User: The target is an antibiotic biosynthesis monooxygenase from Flavobacteriaceae.

Target sequence: MGLSNCETNKENELLDRISKLENEGQLVVQIAELVIDPNKLEAYTVLLQEGIKASVEIEPGVLSLYAMADKEQPNKITVVEIYAGMAAYESHITSPHFLKYKNGTLAMVESLVLTRTIPIIFAAKSN

Starting nanobody, numbered sequentially along its chain: DVQLQASGGGSVQAGGSLRLSCVASQNPDDFDQIGWYRQVPGSQRERVALITKVGIEYAGSVEGRFTISRDNAKNSIYLQMNNLKPEDSAVYYCRAISYNTYWGQGTQVTVSS

Folding the sequences together gives this model.
Amino acid sequence: MGLSNCETNKENELLDRISKLENEGQLVVQIAELVIDPNKLEAYTVLLQEGIKASVEIEPGVLSLYAMADKEQPNKITVVEIYAGMAAYESHITSPHFLKYKNGTLAMVESLVLTRTIPIIFAAKSN
Amino acid sequence: DVQLQASGGGSVQAGGSLRLSCVASQNPDDFDQIGWYRQVPGSQRERVALITKVGIEYAGSVEGRFTISRDNAKNSIYLQMNNLKPEDSAVYYCRAISYNTYWGQGTQVTVSS
């Protein structure tokens, strides 16, 4: 039961950490809405995937990054971002892996809107 | 709160030149993108020229004829338009992207044959 206990503890720890940070008013929750040049969408998606994977793996303050494309217009992309606090967010946007993504995609973006939000709930199936 | 104010439009004969100016409320280098778009009535706005941290891009239809530049001391970018053609007639817009997307008011360019 050692491995199962470790995985269960990680899920409980993340959910507990999110709830605690939200109660203390520290959680940073942001929605990015992007329109990407459709001729560059494949290249953009590779850079986005690499940036997100590195961010979640390397930065303990990057709690969640979910990216999704509109099914009918796949160049319309939404990213839901959860950070442990403003210090974590500011560290993230200056990190080498974020800057590789940002600088590599600068000319591919046709529109960007960032919205800071107040979360209502975060839930995930534990098993 | 970003403000962009474009100017310099007007009427010119084909083969002539115009220079558009856009004054931003902050240093042009602080944007992810800053540049020029244009729109003919009934059409979508199209990118004309763009400055990013990694370089300058031009639409194929204007390359070699138009030059985008910046003067950071004046918080300004420019579009020098040479060898103008009637198909360059449009409303020209200054646009920037940073935290959000920002548009200036348009300036009309009319090129007569």
């Amino acid at each position: 039961m050692g491995l199962s206990n470790c995985e269960t503890n990680k899920e409980n720890e993340l959910l507990d950490r999110i709830s605690k940070l939200e109660n203390e008013g520290q959680l940073v929750v942001q929605i990015a809405e992007l329109v990407i040049d459709p001729n560059k969408l494949e290249a953009y998606t590779v850079l986005l995937q690499e940036g997100i994977k590195a961010s979640v793996e390397i930065e303990p303050g990057v709690l969640s990054l979910y990216a999704m494309a509109d099914k009918e217009q796949p160049n319309k992309i939404t990213v839901v971002e959860i950070y442990a606090g403003m210090a974590a967010y500011e560290s993230h946007i200056t990190s080498p892996h974020f800057l590789k993504y940002k600088n590599g995609t600068l000319a591919m973006v046709e529109s960007l809107v960032l919205t800071r939000t107040i979360p209502i709930i975060f839930a995930a199936k534990s098993n | 709160d970003v403000q962009l104010q474009a100017s310099g439009g007007g009427s010119v004969q084909a083969g002539g030149s115009l220079r558009l100016s856009c004054v931003a409320s902050q240093n042009p280098d602080d944007f992810d993108q800053i540049g020029w778009y244009r729109q003919v009535p009934g059409s979508q706005r199209e990118r004309v020229a763009l400055i990013t941290k990694v370089g300058i891009e031009y639409a194929g239809s204007v390359e070699g004829r138009f030059t985008i530049s910046r003067d950071n001391a004046k918080n300004s970018i420019y579009l020098q338009m040479n060898n103008l053609k009637p198909e360059d007639s449009a409303v020209y817009y200054c646009r920037a992207i940073s935290y959000n997307t920002y548009w200036g008011q348009g300036t009309q360019v009319t090129v007569s044959s």

Reply: All structures and binding outcomes here come from computer modelling, not from measurement.

User: What happens on changing the binder's threonine 101 to glutamine, in CDR3?

Reply: The design underperforms in silico, so the starting sequence remains the baseline. Thr101 lies along a target strand, pairing backbone to backbone with the target's Leu112 and making a further hydrogen bond to that residue's main chain. The glutamine design has no reliable modelled pose. A plausible inference is that threonine's short side chain holds a hydroxyl just where the strand can use it.

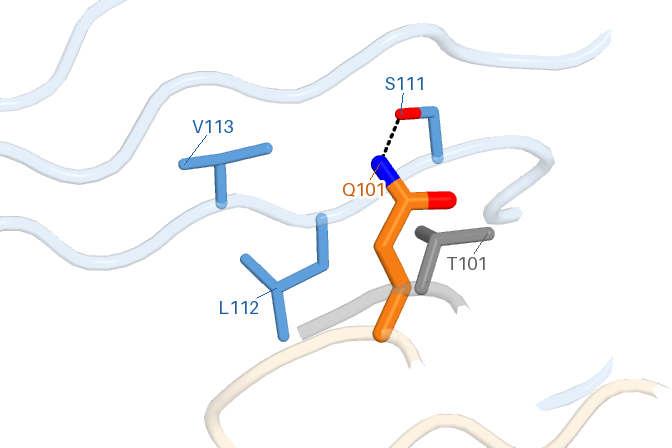
Threonine 101 to glutamine beside the target's Ser111, Leu112 and Val113, with the old side chain gray, the new one orange and target residues blue. In every panel, a dashed line is a polar contact in that particular model; some don't hold up in repeat predictions, and the text doesn't count them.

User: What about valine 54 to threonine in CDR2, together with arginine 95 to lysine in CDR3?

Reply: The pair brings a large predicted gain and becomes the baseline. Val54 only grazes the target's Asn103, while the similarly shaped but more polar Thr54 brushes both Asn103 and Leu106 on that helix. Lys95 keeps the positive charge and hydrogen bonds to the backbone of the target's Glu110, as arginine does. These small differences do not explain the gain, and this design alone cannot divide the credit.

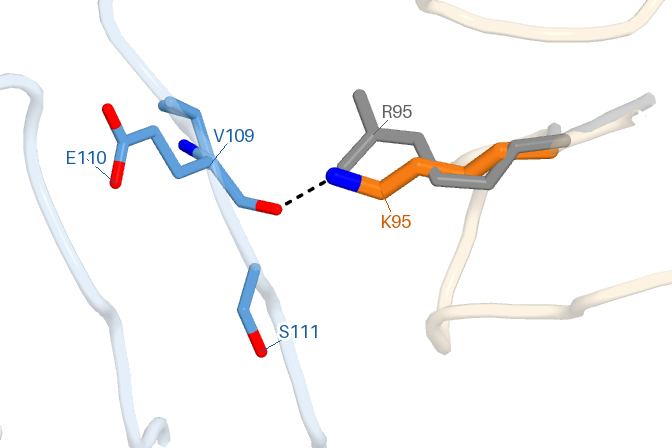
Arginine 95 to lysine, with the target's Val109, Glu110 and Ser111.

User: And the binder's threonine 52 to tryptophan, in CDR2?

Reply: It is predicted to weaken binding sharply. Either residue rests against Leu106 and Ala107 of the target helix, so the large ring finds no new partner. Meanwhile, the binder's Tyr99 loses its backbone hydrogen bond with the target's Leu114. The added bulk may shift the nanobody enough to disturb CDR3's pairing with the strand.

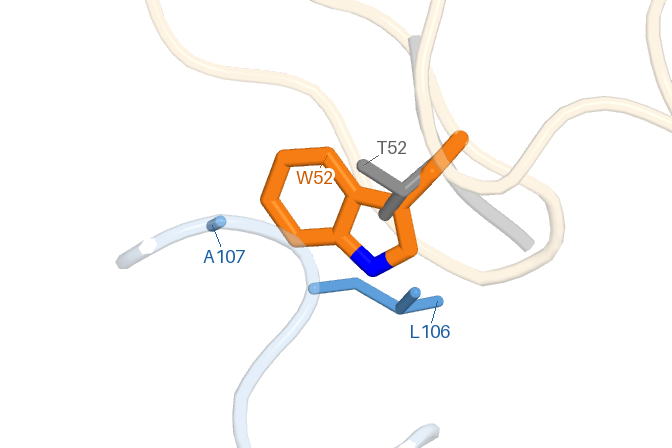
Threonine 52 to tryptophan, next to the target's Leu106 and Ala107.

User: Suppose the binder goes from lysine 95 to arginine, keeping Thr54?

Reply: The result is a large predicted loss. Arginine still bonds to the backbone of the target's Glu110, but the binder's Thr52 no longer packs against the target's Ala107, nor its Ile97 against the target's Ser111. Arginine's broad tip perhaps keeps these neighbours from settling. This comparison isolates position 95 and shows that lysine matters to the earlier gain, while leaving the contribution of Thr54 open.

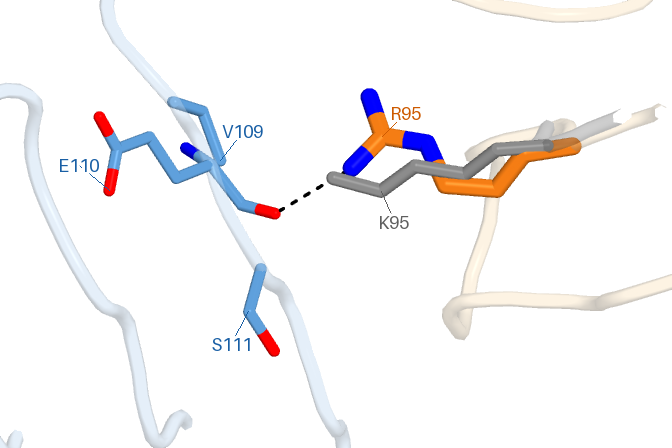
Lysine 95 to arginine, alongside Val109, Glu110 and Ser111 of the target.

User: How does aspartate 32 to tyrosine fare in the binder's CDR1?

Reply: It underperforms the baseline by a wide margin in silico. Asp32 forms a salt bridge with the target's Lys102 and packs against Leu106 on the same helix. With tyrosine, the binder cannot be placed with confidence. Trading a small acid for a bulky neutral ring removes the charge pairing, which is a likely cause, though size could also contribute.

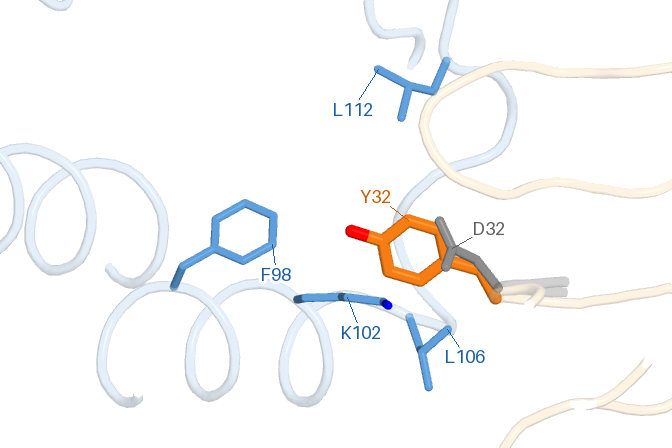
Aspartate 32 to tyrosine, with the target's Phe98, Lys102, Leu106 and Leu112.

User: What does isoleucine 97 to asparagine do in CDR3?

Reply: This replacement is predicted to weaken binding greatly. The binder's Ile97 nestles against the target's Val109, Ser111 and Leu112, where a loop runs into the strand. The asparagine design yields no dependable pose. Asparagine is not much smaller, but its polar amide is presumably a poor partner for a largely hydrophobic patch.

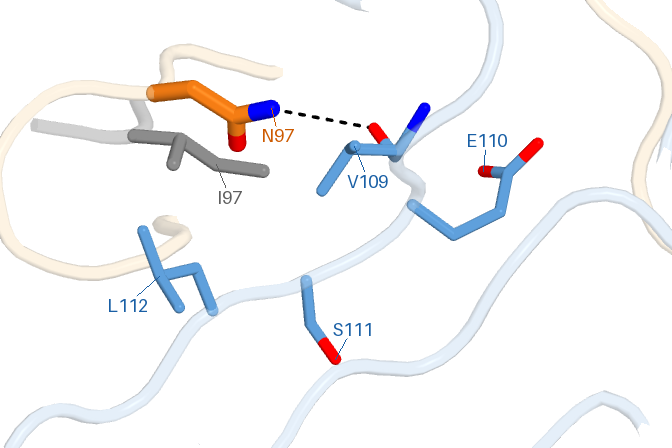
Isoleucine 97 to asparagine, beside target residues Val109, Glu110, Ser111 and Leu112.

User: And isoleucine 97 to glycine?

Reply: Here too the predicted loss is large, and the modelled placement is uncertain. Glycine has no side chain to lay against the target's Val109, Ser111 and Leu112, and it makes the loop more flexible. Taken together, the two replacements suggest that this position needs nonpolar bulk.

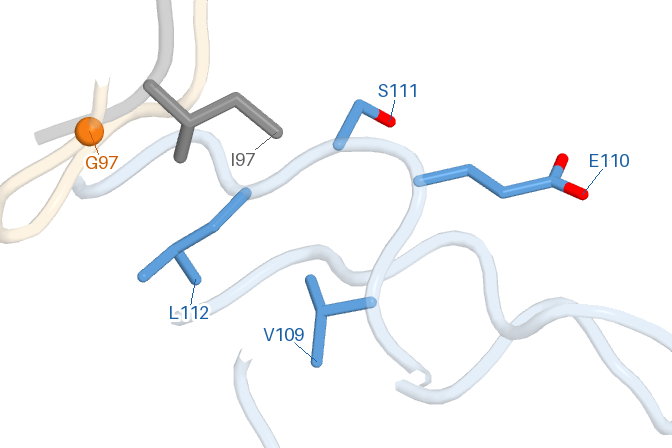
Isoleucine 97 to glycine, with the target's Val109, Glu110, Ser111 and Leu112.

User: What about threonine 54 to glutamine combined with threonine 101 to phenylalanine?

Reply: The combination heavily underperforms in silico. In the baseline, the binder's Thr54 lightly touches the target's Asn103 and Leu106, and its Thr101 hydrogen bonds with the target's Leu112. The new design gives no trustworthy pose. Phenylalanine lacks the hydroxyl that seems useful at 101, but neither replacement can be blamed alone.

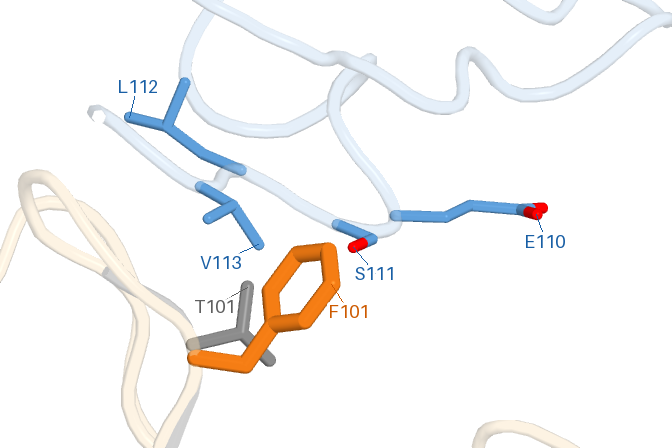
Threonine 101 to phenylalanine, laid onto the earlier design's pose, with the target's Glu110, Ser111, Leu112 and Val113.

User: How does the binder respond to asparagine 100 to serine, in CDR3?

Reply: The design outperforms the baseline in silico and takes its place. Both residues make only glancing contact with the target's Leu112 and Val113, and the binder's Thr52 even gives up its packing on the target's Ala107. The contacts therefore do not account for the improvement.

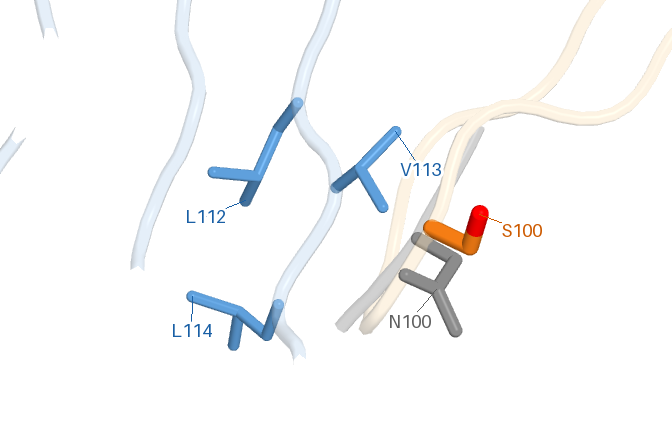
Asparagine 100 to serine, near the target's Leu112, Val113 and Leu114.

User: What follows from the binder's lysine 95 to alanine?

Reply: A large predicted loss follows. Alanine is too short to reach the backbone of the target's Glu110 and has no side-chain donor, and the design has no convincing pose. Since arginine makes that bond and also does poorly, the position appears to need both reach and a slim tip, which lysine supplies.

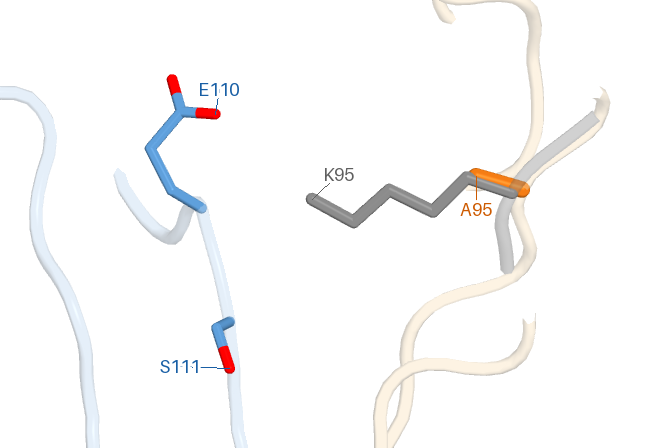
Lysine 95 to alanine, laid onto the earlier design's pose, with the target's Glu110 and Ser111.

User: And tyrosine 99 to arginine, in CDR3?

Reply: It is predicted to strengthen binding, and this design becomes the baseline. The binder's Tyr99 pairs through its backbone with the target's Leu114. Arg99 keeps that bond, packs against Leu114 and adds a hydrogen bond to the target's Gln30, also on a strand. Its long stem and polar tip seem to gain more than is lost by bringing a positive charge near the target's Arg116.

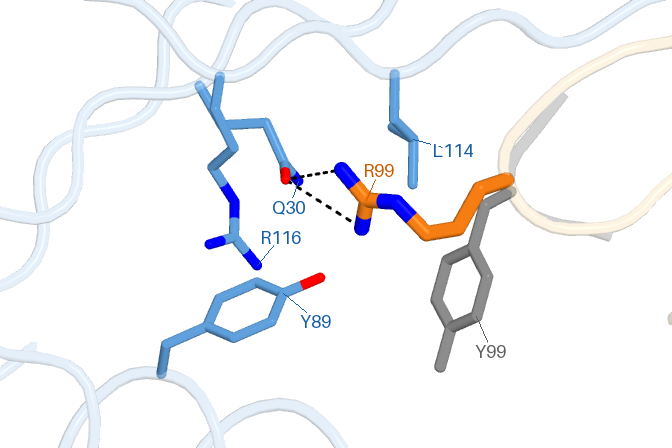
Tyrosine 99 to arginine, among the target's Gln30, Tyr89, Leu114 and Arg116.

User: What happens with glutamate 57 to proline in CDR2, plus serine 98 to arginine in CDR3?

Reply: Together they are predicted to weaken binding substantially. The binder's Glu57 forms a salt bridge with Lys40 in a target loop, whereas proline merely skims the target's Ala107. Position 98 just grazes the target's Leu112 with either side chain. The missing salt bridge is the most visible suspect, but proline's rigidity or the added arginine could also matter.

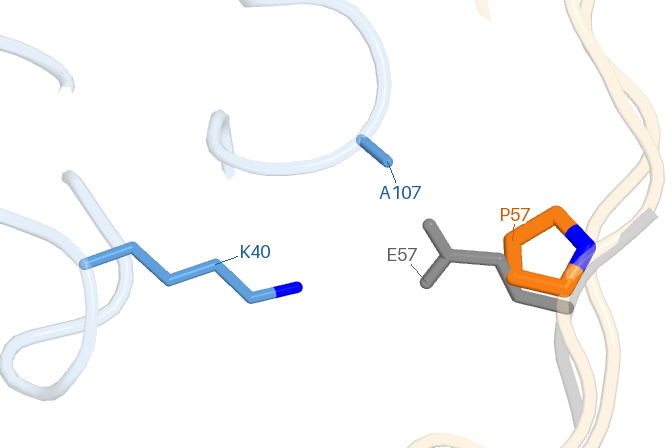
Glutamate 57 to proline, with the target's Lys40 and Ala107.

User: What about leucine 50 to glutamine, in CDR2?

Reply: That design falls far short of the baseline in silico. The binder's Leu50 packs against the target's Ala107, which glutamine hardly reaches. The binder's framework Arg47 also loses its hydrogen bonds to the backbone of the target's Ala107 and Val109, and Thr101 stops packing on the target's Ser111. A small hydrophobic contact seems to hold a much wider area in position.

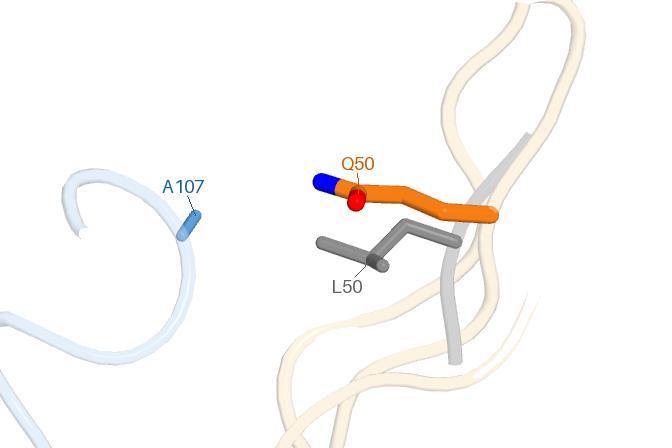
Leucine 50 to glutamine, next to the target's Ala107.

User: And the binder's glutamate 57 to isoleucine?

Reply: The predicted loss is large. The salt bridge with the target's Lys40 gives way to a faint touch on Ala107. In addition, the binder's Arg47 loses its bond to the backbone of the target's Val109, and Leu50 its packing on Ala107. As a single replacement, this supports the inference that position 57 needs an acid facing Lys40.

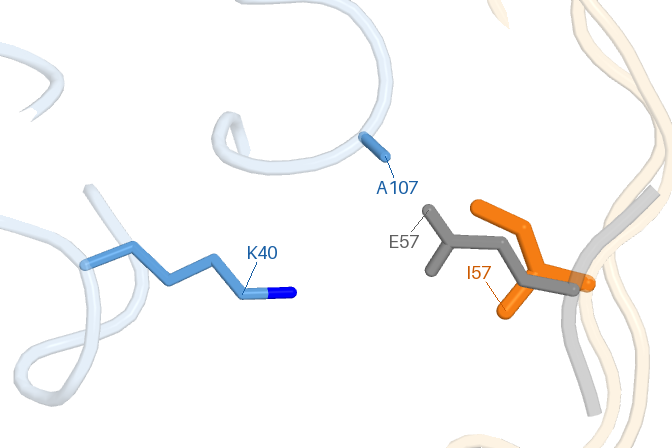
Glutamate 57 to isoleucine, beside Lys40 and Ala107 of the target.

User: How does threonine 101 to glutamine fare on the present baseline?

Reply: It underperforms in silico, this time by a large margin. Here there is a pose to examine: the binder's Gln101 still packs on the target's Ser111 and pairs backbone to backbone with Leu112, but threonine's additional bond to the Leu112 main chain is gone. That points to the closely held hydroxyl as the feature glutamine cannot replace.

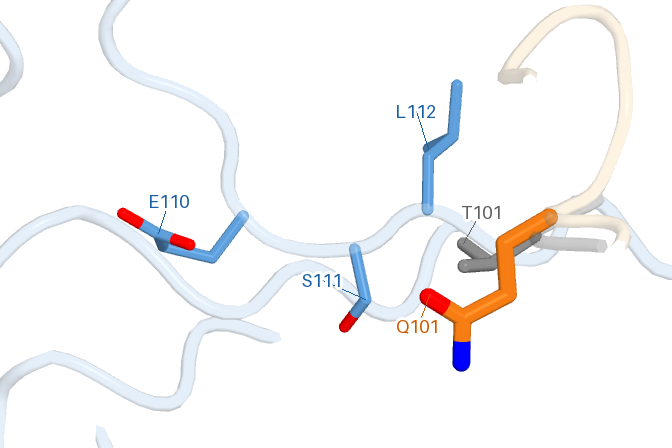
Threonine 101 to glutamine, with the target's Glu110, Ser111 and Leu112.

User: What about arginine 99 to tyrosine together with threonine 101 to tryptophan?

Reply: The pair produces a large predicted loss, with no reliable pose. It removes the binder side chains that bond to the target's Gln30 and to the Leu112 backbone. Tyr99 with Thr101 is the previous baseline, which trails by less, so tryptophan probably adds much of the damage. Like glutamine and phenylalanine, it is larger than threonine and has no hydroxyl.

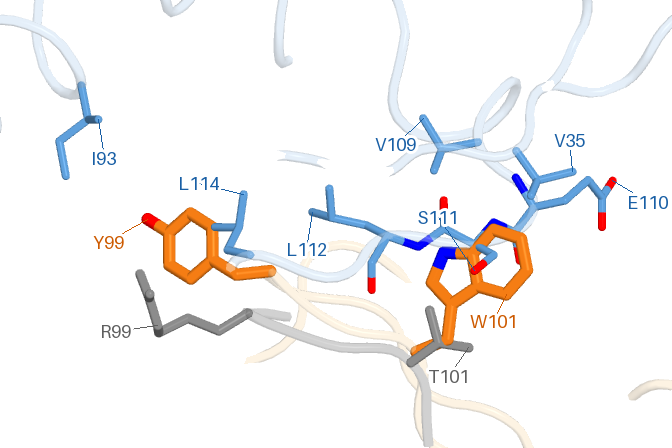
Arginine 99 to tyrosine and threonine 101 to tryptophan, laid onto the earlier design's pose, with the target's Val35, Ile93, Val109, Glu110, Ser111, Leu112 and Leu114.

User: What does the binder's serine 100 to histidine do?

Reply: It is predicted to weaken binding. Serine brushes the target's Leu112 and Val113, and histidine extends that light contact to Leu114 without forming a bond or packing firmly. These contacts offer no clear reason for the loss.

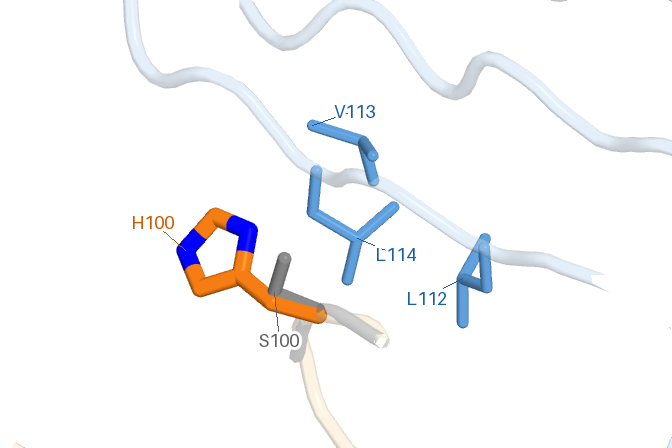
Serine 100 to histidine, near the target's Leu112, Val113 and Leu114.

User: And serine 100 to leucine?

Reply: Predicted binding is essentially unchanged, so the baseline keeps Ser100. Leucine packs against the target's Val113, which serine only skims, yet the closer contact brings no net benefit. Because leucine is tolerated, size alone cannot explain why asparagine and histidine do less well.

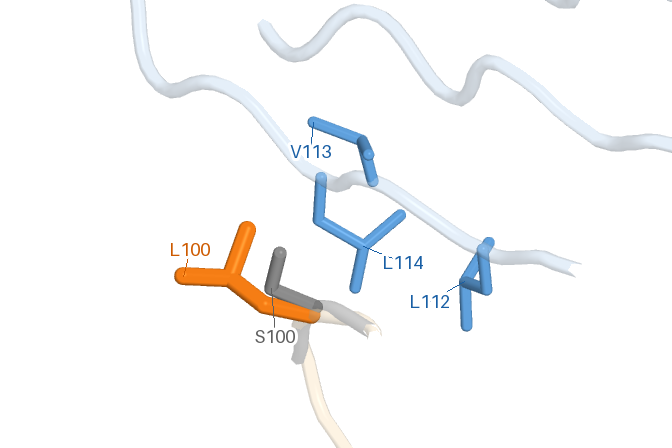
Serine 100 to leucine, alongside Leu112, Val113 and Leu114 of the target.

User: Which design is best overall?

Reply: It is the one carrying valine 54 to threonine, arginine 95 to lysine, tyrosine 99 to arginine and asparagine 100 to serine. It far outperforms the starting nanobody in silico, and its interface is modelled with confidence.

Its sequence is: DVQLQASGGGSVQAGGSLRLSCVASQNPDDFDQIGWYRQVPGSQRERVALITKTGIEYAGSVEGRFTISRDNAKNSIYLQMNNLKPEDSAVYYCKAISRSTYWGQGTQVTVSS

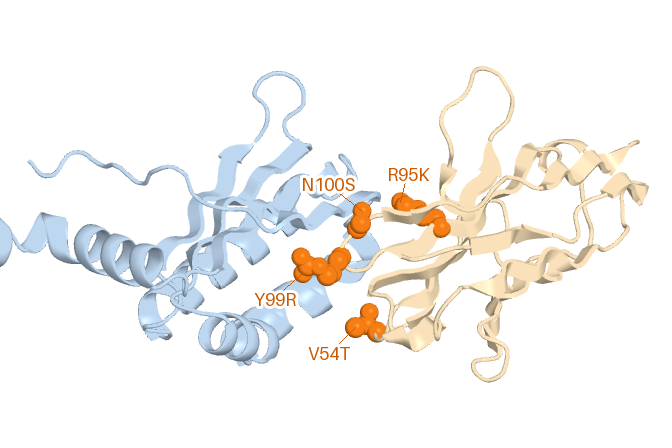
The whole final complex, with the target pale blue, the binder pale orange and side chains that differ from the start as orange spheres.

User: What does this target want from a binder?

Reply: The predictions favor a CDR3 that pairs with the target strand from Glu110 to Leu114. On the binder, that means lysine at 95 to reach the Glu110 backbone, hydrophobic isoleucine at 97, arginine at 99 to reach Gln30, and threonine at 101 for the Leu112 backbone. Position 100 does equally well with serine or leucine.

Along the target's helix, they favor the binder's Leu50 against Ala107 and a compact Thr52 against Leu106, flanked by acids at 32 and 57 that meet the target's Lys102 and Lys40. In the final model, the binder's Gln33, Tyr37 and Arg47 add hydrogen bonds and its Lys53 and Thr54 add packing, though their individual worth is untested.

The predictions argue against removing either acid, putting polar amides at 50 or 97, stripping back the side chain at 95 or 97, and introducing arginine at 95, histidine at 100 or bulky residues at 52 and 101.